Swap by swap through an antibody Fv against the BAZ1A bromodomain

The target is the bromodomain of human BAZ1A (UniProt Q9NRL2): GGVHELSAFEQLVVELVRHDDSWPFLKLVSKIQVPDYYDIIKKPIALNIIREKVNKCEYKLASEFIDDIELMFSNCFEYNPRNTSEAKAGTRLQAFFHIQAQKL

The starting Fv, with its heavy (H:) and light (L:) chains each numbered sequentially, is: VH: QVQLQESGPGLVKPSQTLSLTCTVSGGSIDAGYYWHWIRQHPGKGLEWIGHIHYSGRTDYNPSLKSLVTISADTSKNQFSLKLSSVTAADTAVYYCARGPYTSDHYYMDVWGQGTTVTVSS VL: DIQMTQSPSSVSASVGDRVTITCKASQSISSYVAWYQQKPGKAPEPLIYAASYLYSGVPSRFSGSGSGTDFTLTISSLQPEDFATYYCQQANSFPLTFGQGTKLEIK

Folding the sequences together gives this model.
Amino acid sequence: GGVHELSAFEQLVVELVRHDDSWPFLKLVSKIQVPDYYDIIKKPIALNIIREKVNKCEYKLASEFIDDIELMFSNCFEYNPRNTSEAKAGTRLQAFFHIQAQKL
Amino acid sequence: QVQLQESGPGLVKPSQTLSLTCTVSGGSIDAGYYWHWIRQHPGKGLEWIGHIHYSGRTDYNPSLKSLVTISADTSKNQFSLKLSSVTAADTAVYYCARGPYTSDHYYMDVWGQGTTVTVSS
Amino acid sequence: DIQMTQSPSSVSASVGDRVTITCKASQSISSYVAWYQQKPGKAPEPLIYAASYLYSGVPSRFSGSGSGTDFTLTISSLQPEDFATYYCQQANSFPLTFGQGTKLEIK
Repeated sequence: GGVHELSAFEQLVVELVRHDDSWPFLKLVSKIQVPDYYDIIKKPIALNIIREKVNKCEYKLASEFIDDIELMFSNCFEYNPRNTSEAKAGTRLQAFFHIQAQKL
Repeated sequence: QVQLQESGPGLVKPSQTLSLTCTVSGGSIDAGYYWHWIRQHPGKGLEWIGHIHYSGRTDYNPSLKSLVTISADTSKNQFSLKLSSVTAADTAVYYCARGPYTSDHYYMDVWGQGTTVTVSS
Repeated sequence: DIQMTQSPSSVSASVGDRVTITCKASQSISSYVAWYQQKPGKAPEPLIYAASYLYSGVPSRFSGSGSGTDFTLTISSLQPEDFATYYCQQANSFPLTFGQGTKLEIK
């Protein structure tokens, strides 16, 4: 979208990064530390990558931006069992995102 | 803007397999969503059939257990419903819908227009 | 399965009236309730998620409340376009289930 949409995307990504539950999503999961992650997750993504895509104006539609963020959460829930700290953080951050995304 | 559109035959004979396809436009089926099938019976209201995530994860209504298969074709940006051994009780309007993929709660934020299926001799 | 019981089954009301529709779950579902509006011949349209949050574009005269087993949808001042059937949905566990609907008709 236009300049106004790009500013809204950046503002939302900043809010996500600042949230206490952002820690599992800040950067891509390390293959060295978690060797099987990329065997299970075929479309990896993280907040730093999404923010870079916003900075480079790679999102043409709000739906593309939203879809990347939802992909990030679905990767978390696919890889991590429900009782893990990662899944619980994801659940809380996704709820926050759903509220903030209404402003788009 | 994401849009969902159901397609398939409107008339199916008893004991046959009902096959429906939902075509997604303005978005991608391999994004982080559940893709649902819901039906609405005359006079009985709405019934959730099941859903699929592009990773292959499915959940089905236990009342339909071995009769239902939901599948996805990412190359066509479509997902499909097959319901075997249909009876008159399967006459309904069938909707596809999507909702965010979550760990423990499931809302439907986009719905298709619906397609009427009649099961009759 | 979690049963969702709506009341009333139908409501006859006038433009400008305040209407409250209730939905009761057969067991606790936290705040995991959605509400949908359906006009004749149309698909359901989302109104509310998580008991009280409005989807974008939904008029502010709609509100939702509740947690646990008892939930309400309120329309503070009815408009002509609000005459429709309303459904609640529990979003807590599979199978996902809907209330039987409340038909809101013009008086």

Every structure and outcome here is a computed prediction, and none has been confirmed by experiment.

1. The H:D30->E mutant seems, in the prediction, to bind the target less strongly than the starting design. H:D30, in CDR-H1, lies against target K43 and forms a salt bridge with it. Glutamate keeps the bridge but loses the close fit. H:Y54 also comes away from target K43 and L71, and H:Y33 no longer rests against target D67, while H:Q1 gains a hydrogen bond to target S63. The charge is unchanged, so the extra methylene probably disturbs the spacing along this edge. The aspartate stays.

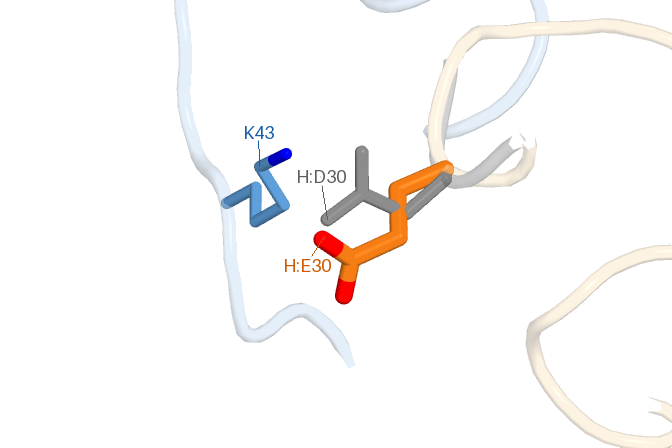
H:D30->E beside target K43, with the old side chain in gray, the new one in orange and the target residue in blue. Throughout, dashed lines are the polar contacts of just the one model drawn; the discussion ignores those that don't recur across predictions.

2. H:A31->Y likely favors complex formation, by prediction, relative to the starting design. Alanine at this CDR-H1 position reaches only target D67. Tyrosine keeps that contact and extends along the helix to target D68 and L71. A broad ring can cover the leucine and the carbon atoms of the acidic side chains, which a methyl group cannot span, and that added coverage plausibly explains the gain. This mutant becomes the best design so far.

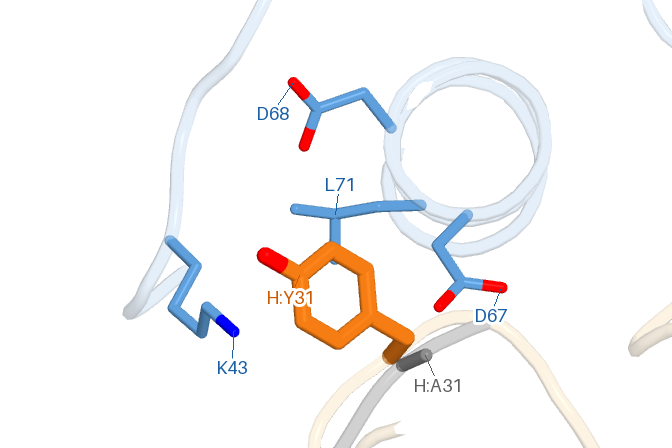
H:A31->Y with target K43, D67, D68 and L71.

3. The modelled interface for H:Y31->A + H:H51->S + H:H53->Y is probably worse than that of the best design so far. Going back to alanine gives up target D68 and L71. In CDR-H2, H:H53 has a hydrogen bond to target E78, whereas tyrosine bonds to target S74 and leans against both residues. Neither side chain at H:51 has a steady contact. Other contacts appear, including a salt bridge from H:R98 to target D67, and a backbone bond from L:S56 to target Q102 goes. Given mutant 2, losing the H:Y31 ring is the natural suspect. This set is not kept.

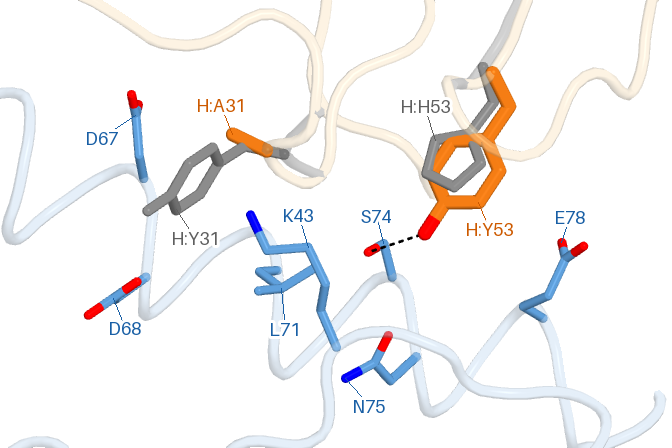
H:Y31->A and H:H53->Y among target residues including D67, D68, L71, S74 and E78.

4. With H:Y31->R + H:R57->K + L:Y55->H + L:S56->Q, predicted affinity falls far below that of the best design so far. Beforehand, H:Y31 covers the patch around target L71, and H:R57 in CDR-H2 forms a salt bridge with target E78. In CDR-L2, L:S56 hydrogen-bonds to target Q102 and L:Y55 just grazes it. The mutant cannot be placed reliably on the target, so its new contacts are unknown. Disturbing three separate patches at once may be too much, but no single swap can be blamed. All are dropped.

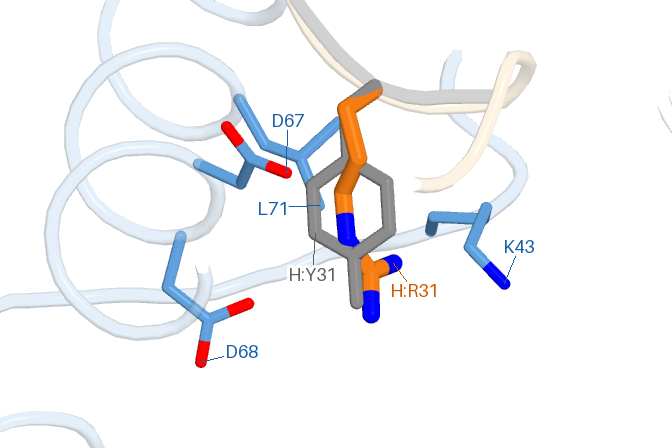
H:Y31->R with target K43, D67, D68 and L71.

5. The H:Y34->T + H:H51->S + H:H53->Y + H:D59->S + L:A50->S mutant is predicted to bind more strongly than the best design so far. None of the new residues, spread over CDR-H1, CDR-H2 and CDR-L2, touches the target steadily, and the hydrogen bond from H:H53 to target E78 is lost. The gains are next door: H:Y31 now meets target K43 and hydrogen-bonds to target D68, while H:Y54 bonds to the backbone of target S74. Against that, H:D30 and L:S56 lose backbone bonds, and H:P100 leaves target E70. The swaps may help by letting the contacting loops settle differently, though none is isolated. Two of them also appear in mutant 3, which fits with the alanine being the problem there. All five are carried forward.

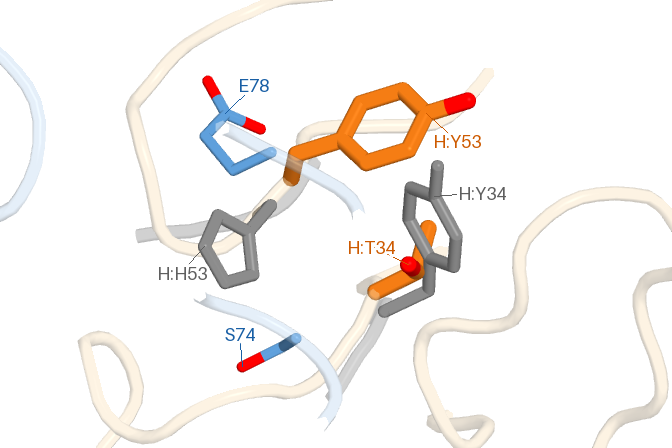
H:H53->Y and H:Y34->T with target S74 and E78.

6. H:S59->E + L:N92->D is expected to leave complex formation about where the best design so far has it. Neither position, in CDR-H2 and CDR-L3 respectively, has a steady target contact before or after. Elsewhere, H:R57 settles against target E78, the H:S103 backbone bonds to target R82, and H:Q1 bonds to target S63, while L:Y53 loses target I99. The added negative charges seem to be tolerated outside the contact surface, with no net benefit. The pair is not adopted.

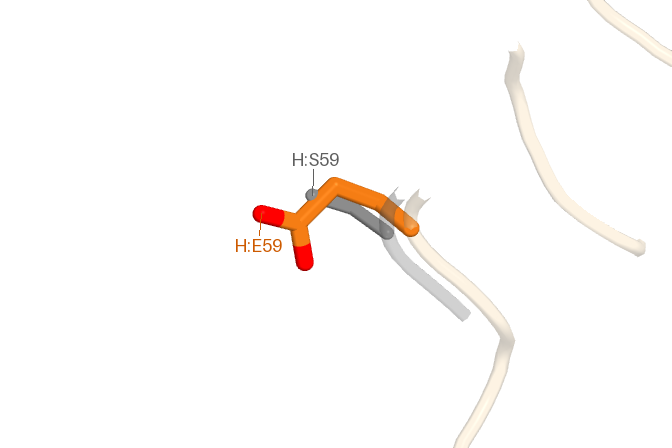
H:S59->E, with no target residue near enough to be drawn.

7. For H:G32->L + H:D104->Y, the computed interface is far worse than that of the best design so far. H:G32 in CDR-H1 skims target E70, L71 and S74, and H:D104 in CDR-H3 only brushes target R82. No dependable binding arrangement emerges after the swaps. A glycine so near a helix may be there because little else fits, in which case leucine would push the loop away. Trading an acid near an arginine for a bulky ring could also hurt, and the two effects cannot be separated. Both swaps are discarded.

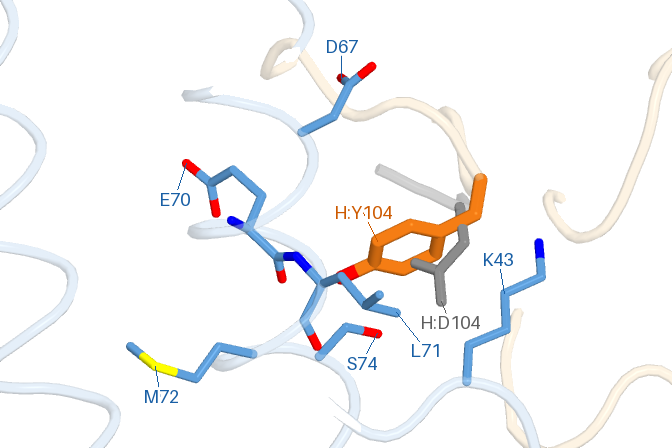
H:D104->Y, with the old binder laid onto the new pose and target residues including K43, D67, E70, L71 and S74.

8. Once H:Y33->H + H:S103->W is made, modelled affinity drops steeply from that of the best design so far. H:Y33 in CDR-H1 hydrogen-bonds to target D67 and lies across D67 and E70. H:S103 in CDR-H3 sits against target F77 and bonds to target T91. The mutant's placement is too uncertain to read contacts from. On chemical grounds, histidine lacks the reach of the tyrosine hydroxyl, and tryptophan is probably too large for the serine's niche. Either could be responsible, and neither is kept.

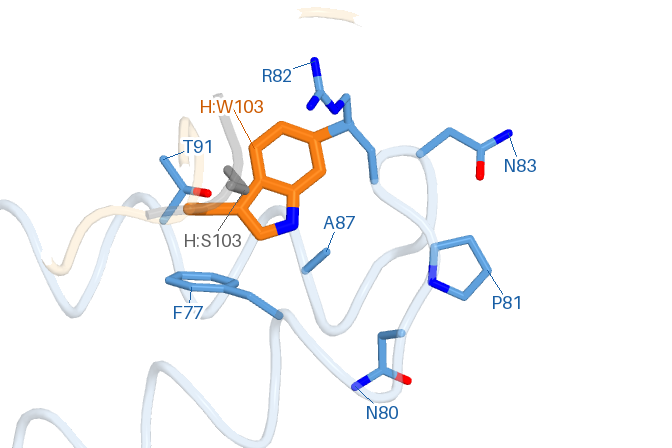
H:S103->W among target residues including F77, R82, A87 and T91.

9. It seems from the prediction that the H:S59->D + L:S31->Y mutant binds about as strongly as the best design so far. The heavy swap restores the starting aspartate, and the light swap puts a ring into CDR-L1. Neither site engages the target in either form, and the other contacts hold. Unlike the tyrosine in mutant 2, this one apparently has no target surface to cover. The design stays as it is.

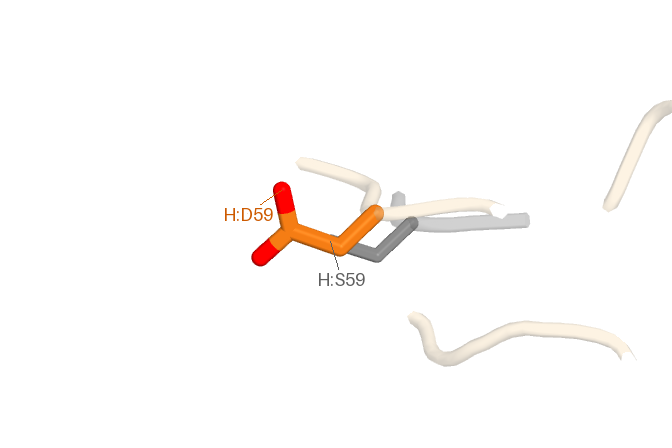
H:S59->D, with no target residue close enough to show.

10. H:S59->D + L:V33->L likely leaves predicted complex formation unchanged from the best design so far. H:59 again makes no steady contact, and neither does valine or leucine at L:33 in CDR-L1. H:R57 gains close contact with target E78, while L:Y49 loses a hydrogen bond to target Q102. A conservative hydrophobic swap off the contact surface appears to matter little here, and the pair is left behind.

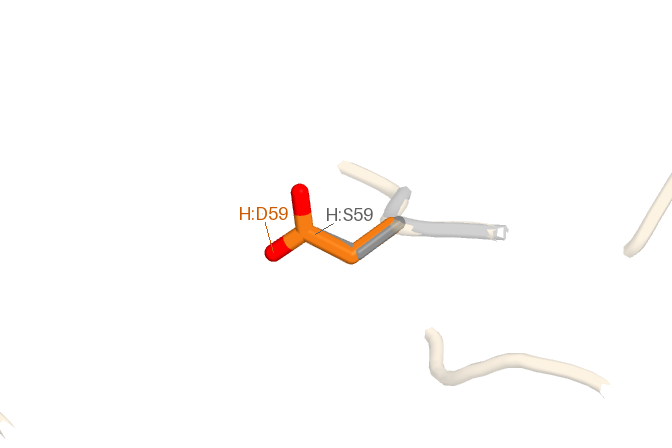
The H:S59->D site, with no target residue within drawing range.

11. The predicted interface for H:S28->N + H:S59->E is slightly better than that of the best design so far. H:S28 in CDR-H1 has a glancing contact with target K43, and neither new side chain holds onto the target. Indirectly, H:R57 closes up against target E78 and the H:S103 backbone bonds to target R82. Both changes also accompany H:E59 in mutant 6, which brings no gain, so the contacts do not really explain this small step. Both swaps are carried forward.

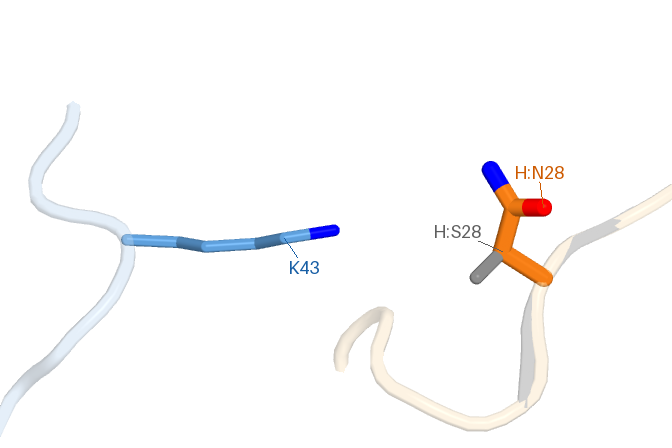
H:S28->N with target K43.

12. With H:G27->H + H:N28->S + H:S103->T + H:H105->N + L:S50->Y, predicted affinity climbs far above that of the best design so far. H:G27 in CDR-H1 hardly reaches target D67, whereas histidine rests against it and forms a hydrogen bond. In CDR-H3, threonine at H:103 retains the serine's contacts with target F77, R82 and T91 and adds a closer fit against R82, as one might expect from keeping the hydroxyl and adding only a methyl. The other three positions, including the restored H:S28, have no steady contacts. The H:Y33 backbone also gains a bond to target S74, and H:Y107 moves against target H98. In exchange, H:Y31 leaves target D67, H:R57 loosens against target E78, and L:Y49 loses its bond to target Q102. H:H27 and H:T103 are plausible contributors, but the credit belongs to the set, and all five are kept.

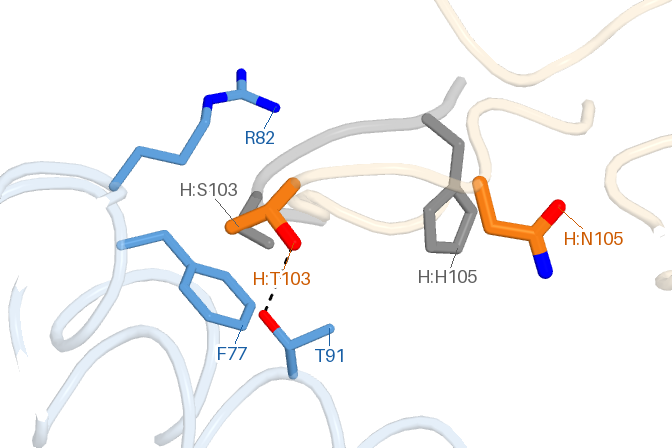
H:S103->T and H:H105->N with target F77, R82 and T91.

13. The H:H27->S + H:Y107->S mutant is expected to bind less strongly than the best design so far. Serine at H:27 still hydrogen-bonds to target D67 but lacks the ring's snug contact. In CDR-H3, H:Y107 both bonds to and lies against target H98, and serine does neither. H:Y31 slips from target D68 and L71 back to D67, H:Y33 loses its backbone bond to target S74, and L:Y50 picks up target A95. The result suggests that a small hydroxyl cannot replace the ring at one or both sites. The rings stay.

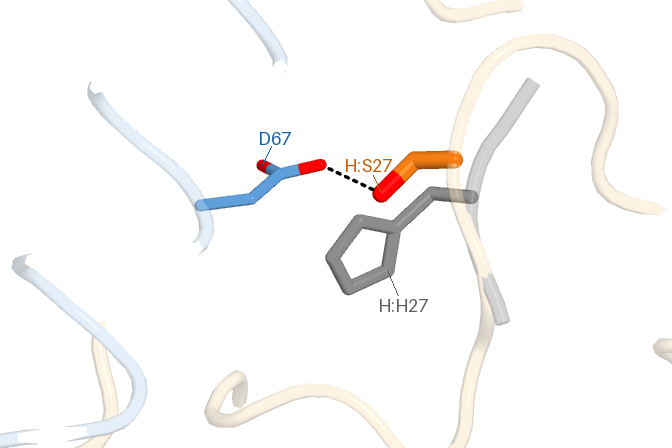
H:H27->S beside target D67.

14. H:Y33->R + H:T102->L is predicted to disfavor complex formation heavily compared with the best design so far. Arginine might look like a good partner for target D67 and E70, yet it makes no steady contact, and the tyrosine's hold on those residues and on target S74 is lost. H:T102 in CDR-H3 only grazes target F77 and Q94, while leucine meets target S74, F77 and E78 as the whole binder shifts. Some CDR-H1 contacts form in the new position, but H:H27 leaves target D67 and H:Y54 leaves target E78. Both mutants that replace H:Y33 fare very poorly, although each carries a second swap. This pair is dropped.

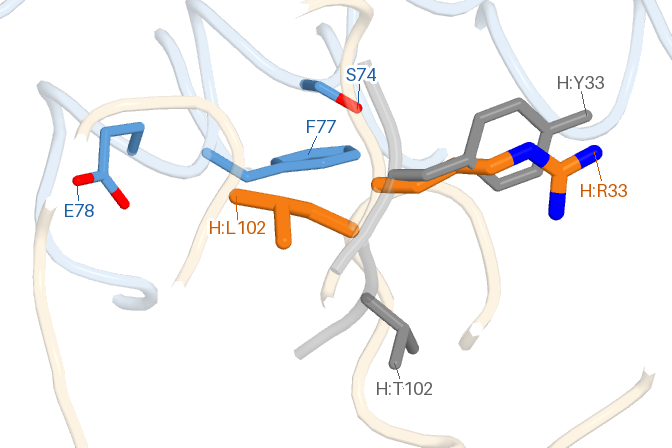
H:T102->L and H:Y33->R with target S74, F77 and E78, the old binder laid onto the new pose.

The best design overall is mutant 12, which has a confidently modelled interface and is predicted to be far better than the start. Its net changes are H:G27->H + H:A31->Y + H:Y34->T + H:H51->S + H:H53->Y + H:D59->E + H:S103->T + H:H105->N + L:A50->Y.

Its sequence is: VH: QVQLQESGPGLVKPSQTLSLTCTVSGHSIDYGYTWHWIRQHPGKGLEWIGSIYYSGRTEYNPSLKSLVTISADTSKNQFSLKLSSVTAADTAVYYCARGPYTTDNYYMDVWGQGTTVTVSS VL: DIQMTQSPSSVSASVGDRVTITCKASQSISSYVAWYQQKPGKAPEPLIYYASYLYSGVPSRFSGSGSGTDFTLTISSLQPEDFATYYCQQANSFPLTFGQGTKLEIK

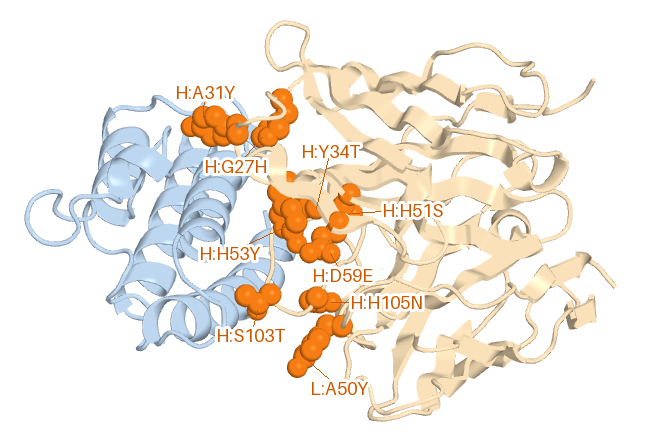
The final complex, with the target in pale blue, the binder in pale orange and side chains that differ from the start as orange spheres.

The predictions favor a binder that covers this target's acidic helix with rings that can also hydrogen-bond. H:H27 and H:Y33 take target D67, H:Y31 covers target D68 and L71, and H:Y54 and H:Y101 continue along to target S74 and E78. Of these, only H:Y31 has its benefit shown by a lone swap. Complementary charges surround the rings: H:R98 pairs with target D67, H:R57 with target E78, and H:D30 with target K43, where aspartate is preferred to glutamate. A small hydroxyl side chain, threonine in the best design, suits H:103 between target F77, R82 and T91. The tyrosines H:Y107, L:Y49 and L:Y53 cover target H98, I99 and Q102 on the neighboring helix.

The predictions argue against shrinking the contacting rings or trading them for arginine just because the surface is acidic. They also caution against bulk at H:32 and H:102 to H:104, though that evidence comes from combined swaps. Changing only positions outside the contact surface usually does little, and the clear exception comes with new hydrogen bonds from the neighboring tyrosines.